Minibinder variants against low molecular weight phosphotyrosine protein phosphatase

The binder covers the phosphate-binding loop of low molecular weight phosphotyrosine protein phosphatase, from jawed vertebrates (Gnathostomata), along with the loops and helices around it. This surface mixes aromatic and aliphatic side chains with arginines, aspartates and small polar residues. The binder is an 87-residue minibinder that meets it with helices 1 and 4. Every statement about binding here rests on computed structures and rankings, and none comes from an experiment.

Target sequence: MTEAGSKSVLFVCIGNICRSPIAEAVFRKLVTDENVSDNWAIDSSAVSDWNVGRPPDPRAVSCLRNHGISTAHTARQIIREDFATFDYILCMYESNLRDLNRKSNQVKNCIVKIELLGSYDP

Starting binder sequence: SRRRRELDAQLSKVQDVVAIRSPEAGEYAEKLLAALERNPDVIPPEAYREIRAKLKAGIAVAKTDFKTAKRYLEQAAIIIDEELFSD

Each trial makes one mutation in the binder and compares the variant with the reference, meaning the highest-ranked design up to that point. The starting binder is the first reference.

Trial 1. Ser12 to Asp, in helix 1, is predicted to improve binding. The serine hydrogen-bonds to the backbone and side chain of target Ser95. Aspartate keeps those bonds, rests against target Tyr93 and Ser95, and adds a salt bridge to target Arg98. Nearby, binder Gln15 gives up its hydrogen bond to Ser95 and gains contact with Tyr93. A carboxylate probably suits this spot because it lies at the start of a target helix, with hydrogen-bond donors and a positive charge in reach. Asp12 is carried forward.

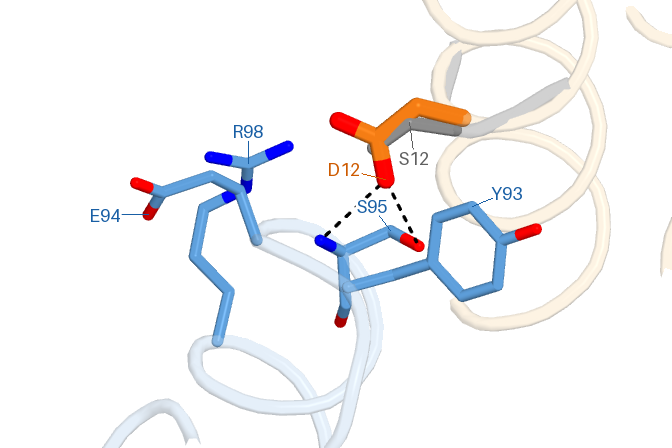
Ser12 to Asp beside target Tyr93, Glu94, Ser95 and Arg98, with the old side chain in gray, the new one in orange and target residues in blue. Each close-up shows one of several predicted models, with close polar atoms joined by dashes; the description keeps to bonds found in a majority of the models.

Trial 2. Arg71 to Ser, in helix 4, ranks higher than the reference. The arginine forms a salt bridge with target Asp49 and lies against target Trp50, whereas serine only grazes the tryptophan. Losing contacts does not explain a gain. One possibility is that removing a long side chain lets helix 4 settle more comfortably against this target loop. Ser71 joins the reference.

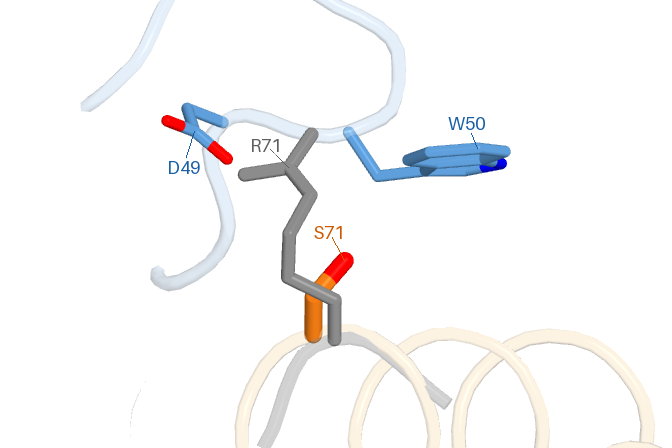
Arg71 to Ser, with target Asp49 and Trp50.

Trial 3. Leu11 to Tyr, in helix 1, is predicted to impair binding severely. Leucine makes a nonpolar contact with the ring of target Tyr93. With tyrosine in its place, the binder cannot be positioned on the target with confidence, so its new contacts are unknown. The longer, more rigid side chain may not fit the space that leucine fills. Leu11 stays.

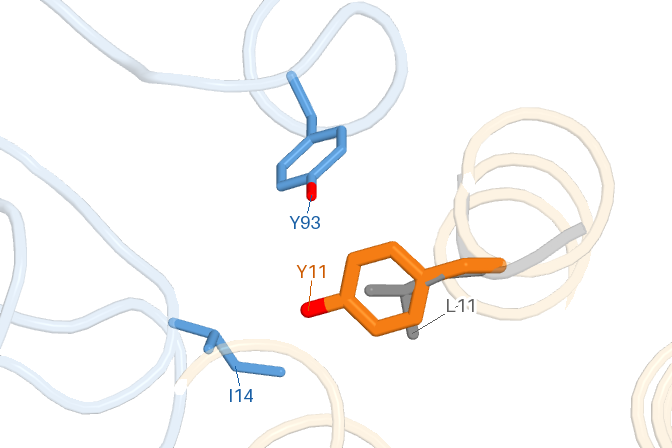
Leu11 to Tyr, with target Ile14 and Tyr93.

Trial 4. With Gln75 to Val, in helix 4, predicted affinity is much lower. The glutamine lies against target Trp50, and the valine variant gives no dependable model of the complex. Valine is shorter and branches close to the backbone, so it may both fall short of the indole ring and sit poorly in the helix. The reference keeps Gln75.

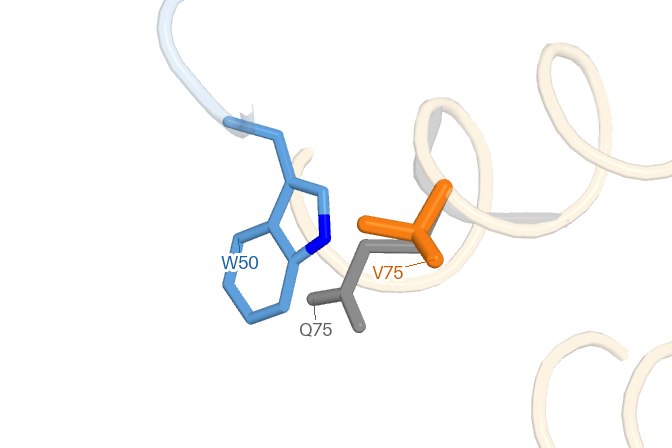
Gln75 to Val near target Trp50, with the variant overlaid on the reference pose.

Trial 5. Phe85 to Gln, near the end of helix 4, comes out far behind in the prediction. The phenyl ring sits against target Cys18, Arg19 and Ile22, while the glutamine variant has no reliable placement. A flexible, polar amide is probably a poor substitute for a broad ring that can cover the nonpolar parts of these residues. The mutation is dropped.

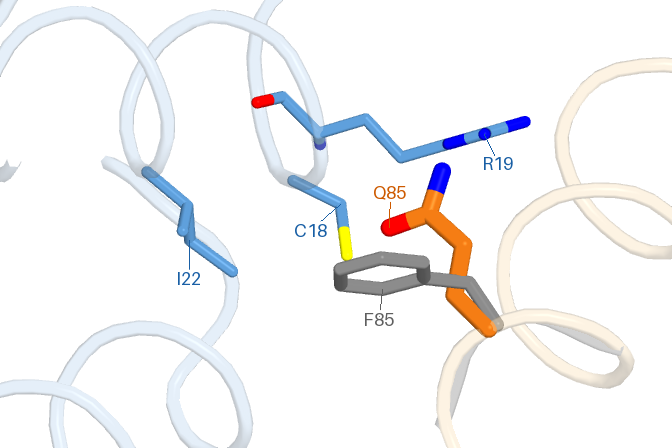
Phe85 to Gln, overlaid on the reference pose, with target Cys18, Arg19 and Ile22.

Trial 6. Asp81 to Ile, in helix 4, is predicted to be very harmful. The aspartate forms a salt bridge with target Arg19, hydrogen-bonds to target Tyr93, and fits against that tyrosine and target Ile14. The prediction leaves it unclear how the variant would sit. Isoleucine can supply neither the charge nor the hydrogen bond, and added nonpolar surface apparently does not compensate. Asp81 is retained.

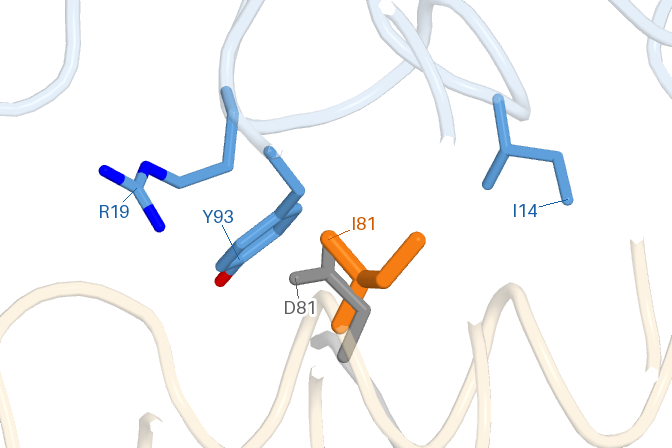
Asp81 to Ile, with target Ile14, Arg19 and Tyr93.

Trial 7. Gln75 to Glu ranks far lower than the reference. Glutamate has nearly the shape of the glutamine that leans on target Trp50, yet no trustworthy bound arrangement emerges. Length alone therefore seems insufficient here. A negative charge may be unwelcome against the indole ring, especially with target Asp49 next along the chain. Gln75 remains.

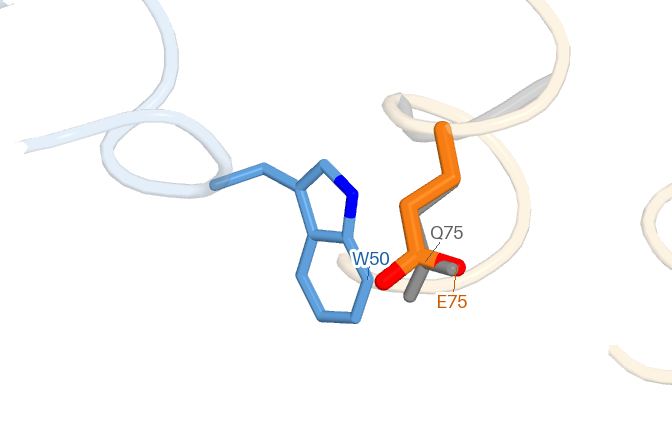
Gln75 to Glu beside target Trp50, with the variant placed on the reference pose.

Trial 8. Predicted affinity is much lower with Asp12 to Ala. In the reference, the aspartate hydrogen-bonds to target Ser95, pairs with target Arg98 and touches target Tyr93. The alanine variant's position on the target is uncertain. A methyl group cannot make the side-chain hydrogen bonds that serine and aspartate both offer, which suggests that the polar link to Ser95 helps to locate helix 1. Asp12 is kept.

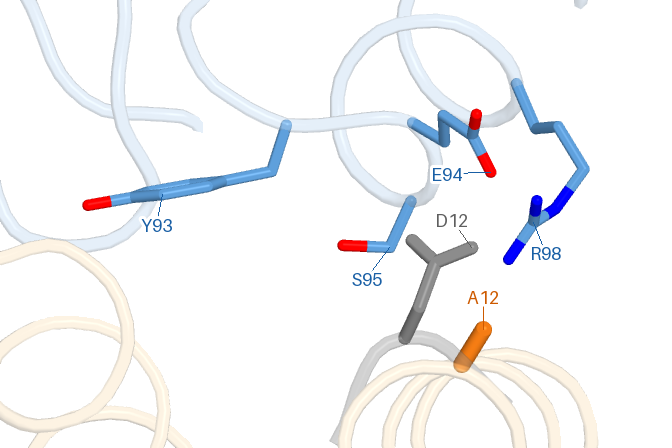
Asp12 to Ala, with target Tyr93, Glu94, Ser95 and Arg98.

Trial 9. Ser86 to Arg, at the end of helix 4, is predicted to impair binding greatly. The serine just brushes target Arg59, and the new arginine holds no consistent contact with the target. So little contact is lost that the cost more likely comes from what is added, a bulky positive side chain near a positive target residue. The reference is unchanged.

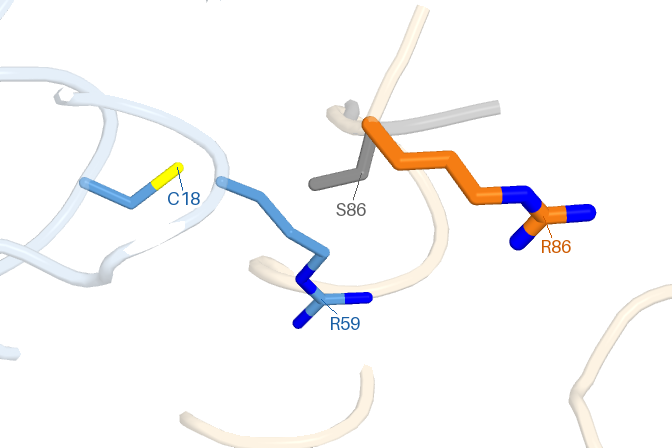
Ser86 to Arg, with target Cys18 and Arg59.

Trial 10. Asp87 to Asn, at the binder's C-terminus just beyond helix 4, comes out ahead in the prediction. Neither residue keeps a stable contact with the target, so the contacts offer no explanation. The mutation removes a negative charge from an acidic stretch of the binder, and an indirect electrostatic effect is possible. Asn87 is carried forward.

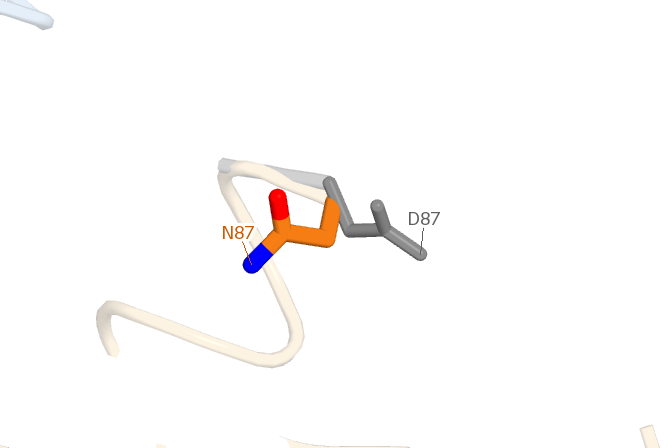
Asp87 to Asn, with no target residue close enough to be drawn.

Trial 11. Gln75 to Leu is predicted to be very harmful. Leucine favors helices and is a common partner for tryptophan, but replacing the glutamine next to target Trp50 again leaves the complex poorly defined. Valine, glutamate and leucine all rank far lower, so neither branching nor charge alone accounts for the pattern. The position seems to need glutamine's combination of reach and a neutral polar tip, although the model shows no hydrogen bond from it to the target. Gln75 stays.

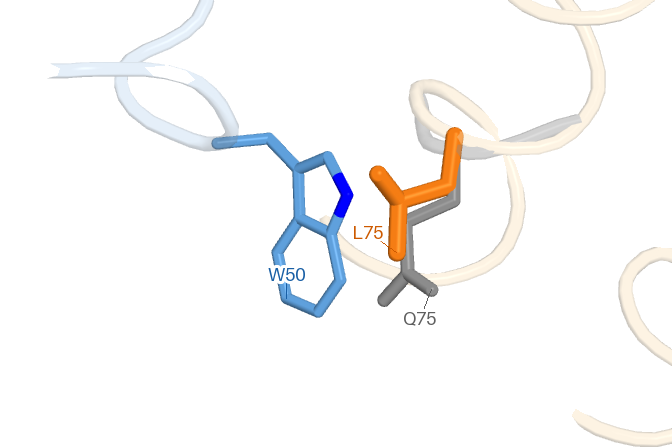
Gln75 to Leu, superimposed on the reference pose, with target Trp50.

Trial 12. Ile78 to Ser, in helix 4, ranks far lower. The isoleucine nestles against target Ile14, Gly15 and Trp50, spanning the phosphate-binding loop and its neighboring loop. No convincing complex is predicted with serine. Because glycine has no side chain, it leaves room for a bulky nonpolar partner, and a small hydroxyl group probably leaves that space unfilled. The reference keeps Ile78.

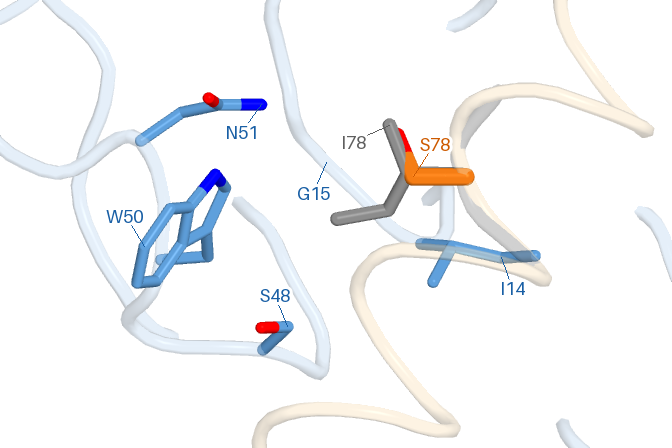
Ile78 to Ser, overlaid on the reference pose, with target Ile14, Gly15, Ser48, Trp50 and Asn51.

Trial 13. Asp81 to Tyr comes out far behind in the prediction. The mutation removes the carboxylate that links target Arg19 and Tyr93, and the variant's placement is too uncertain for its contacts to be read. Tyrosine can form hydrogen bonds, but it is neutral and much larger. Taken with the isoleucine result, this points to a need for a compact acidic group. The mutation is not kept.

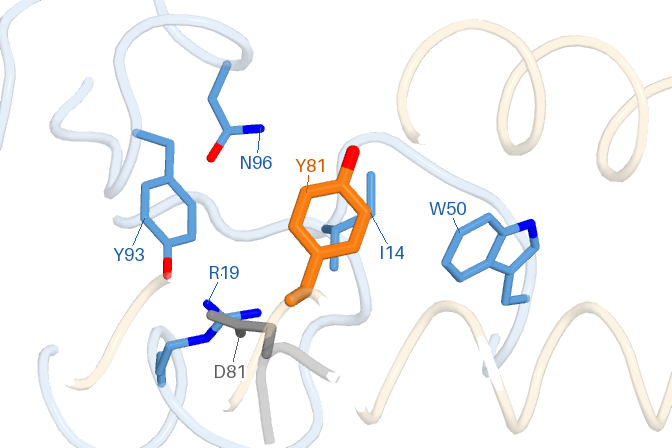
Asp81 to Tyr, with target Ile14, Arg19, Trp50, Tyr93 and Asn96.

Trial 14. For Ala19 to Leu, in helix 1, predicted affinity is lower. The alanine touches target Asp99, and leucine keeps that contact while also reaching target Ser95. Elsewhere, binder Asp12 loses its salt bridge to target Arg98, and binder Glu74 no longer rests against target Ser48. The larger nonpolar side chain may fit this polar patch poorly and nudge the binder out of position. Ala19 is retained.

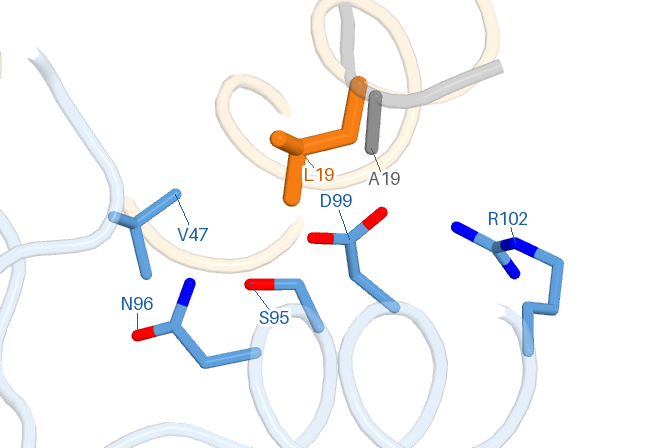
Ala19 to Leu, with target Ser95, Asn96, Asp99 and Arg102 among the residues drawn.

Trial 15. Ser86 to Leu is predicted to be helpful. Serine makes only glancing contact with target Cys18 and Arg59, whereas leucine packs against both. It plausibly covers the cysteine and the aliphatic stem of the arginine, and it is also a better helix former than serine. Set beside the arginine of trial 9, this suggests that added bulk is useful here when it is nonpolar. Leu86 becomes part of the reference.

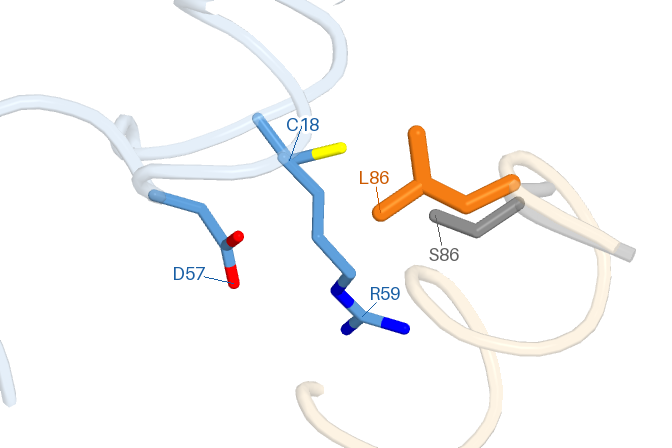
Ser86 to Leu, with target Cys18, Asp57 and Arg59.

Trial 16. Asp8 to Glu, in helix 1, is predicted to be harmless, ranking about level with the reference. The aspartate lies against target Tyr93 and hydrogen-bonds to it, while the longer glutamate scarcely meets it. That bond seems to contribute little, at least when the negative charge is preserved. With no gain from the mutation, Asp8 stays.

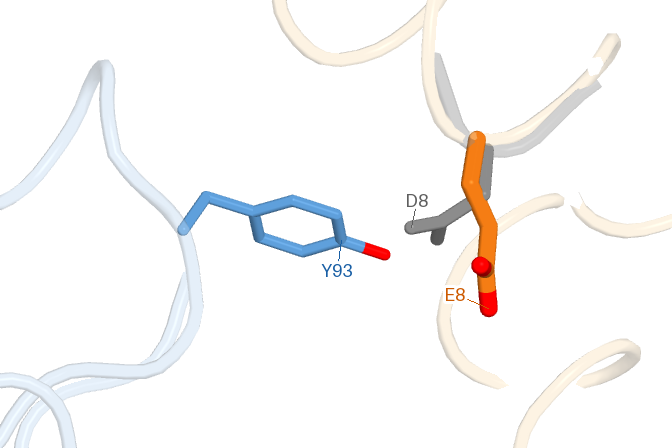
Asp8 to Glu, with target Tyr93.

Trial 17. Gln15 to Ile, in helix 1, ranks lower. The glutamine contacts target Ile14 and Tyr93 and forms a hydrogen bond to target Asn96. Isoleucine keeps the nonpolar contacts and adds one with target Ser95, but the hydrogen bond disappears, and binder Asp81 loses its contact with Ile14. The site appears to prefer a side chain that can pack with its stem and hydrogen-bond with its tip. Gln15 remains.

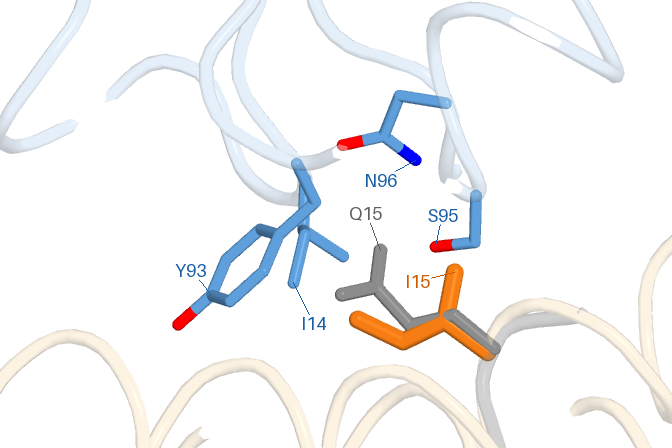
Gln15 to Ile, with target Ile14, Tyr93, Ser95 and Asn96.

Trial 18. Asp81 to Lys is predicted to impair binding severely. The aspartate's salt bridge to target Arg19 and hydrogen bond to target Tyr93 give way to a model with no well-defined binding mode. Lysine would bring a positive charge next to the arginine, which is probably repulsive. Since neutral isoleucine and tyrosine also fall far behind, loss of the carboxylate is the simplest shared explanation. Asp81 is kept.

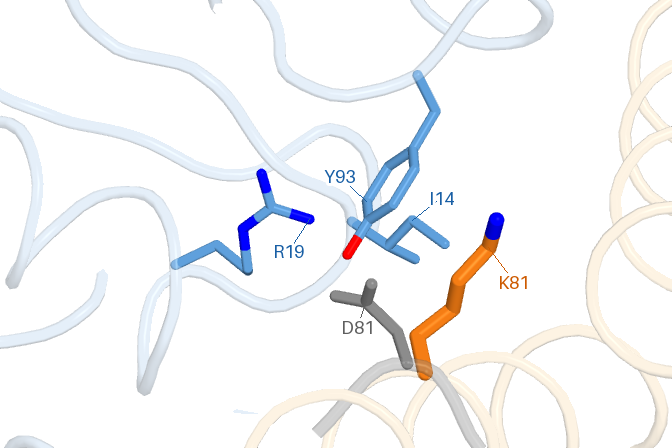
Asp81 to Lys, with target Ile14, Arg19 and Tyr93.

Trial 19. Phe85 to Tyr leaves predicted affinity about the same. In the current reference the phenylalanine lies against target Arg19 and Ile22, and tyrosine does likewise. In light of the glutamine result in trial 5, the ring seems to be what matters, with the extra hydroxyl tolerated but adding nothing evident. The reference keeps Phe85.

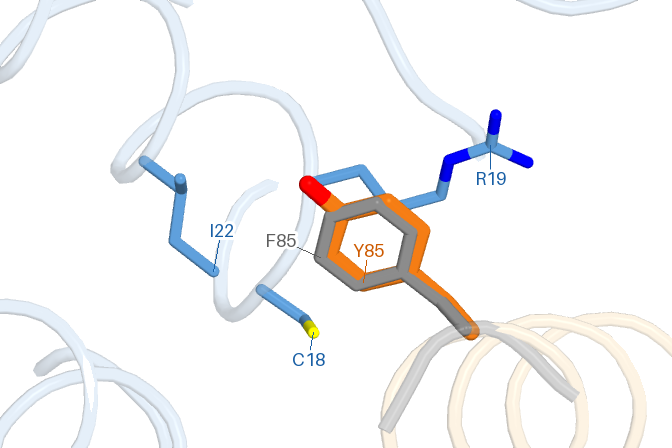
Phe85 to Tyr, with target Cys18, Arg19 and Ile22.

The best design in the series is the reference established in trial 15, which combines Ser12 to Asp, Arg71 to Ser, Ser86 to Leu and Asp87 to Asn. It ranks far higher than the starting binder, and its interface is predicted with confidence.

Final binder sequence: SRRRRELDAQLDKVQDVVAIRSPEAGEYAEKLLAALERNPDVIPPEAYREIRAKLKAGIAVAKTDFKTAKSYLEQAAIIIDEELFLN

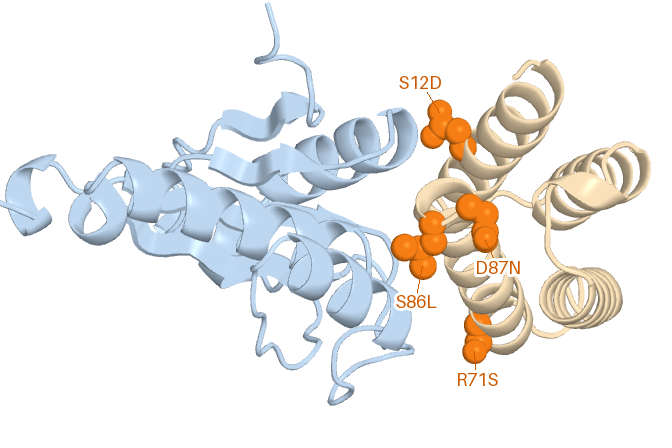
The whole final complex, with the target in pale blue, the binder in pale orange and the side chains that differ from the start as orange spheres.

Against this target, the predictions favor a binder that combines well-placed acidic groups with close nonpolar packing. On binder helix 4, position 81 calls for aspartate, facing target Arg19 and Tyr93. Position 78 favors a bulky nonpolar residue such as isoleucine over target Ile14, Gly15 and Trp50, and position 75 favors glutamine against Trp50 over every alternative tried. Position 85 takes an aromatic ring, phenylalanine or tyrosine, against target Arg19 and Ile22, while position 86 does best with leucine against target Cys18 and Arg59. Serine at 71 and asparagine at 87 are also preferred, for reasons the contacts do not reveal.

On binder helix 1, the predictions favor leucine at 11 against target Tyr93, glutamine at 15 reaching target Asn96, and a small residue at 19 opposite target Asp99. Position 12 appears to need a hydrogen-bonding partner for target Ser95, with aspartate the best of those tried. Its bonds to Ser95 persist in the final model, whereas its salt bridge to target Arg98 does not. Position 8 accepts either acidic residue. The modelled salt bridges from binder Asp16 to target Arg98 and from binder Glu83 to target Arg59 are untested by mutation.

The changes to avoid in the binder, according to the predictions, are removing the carboxylate at 81, removing the hydrogen-bonding groups at 12 and 15, replacing the glutamine at 75, trading the large nonpolar side chains at 78 and 85 for smaller polar ones, adding bulk at 11 or 19, and placing a positive charge at 86.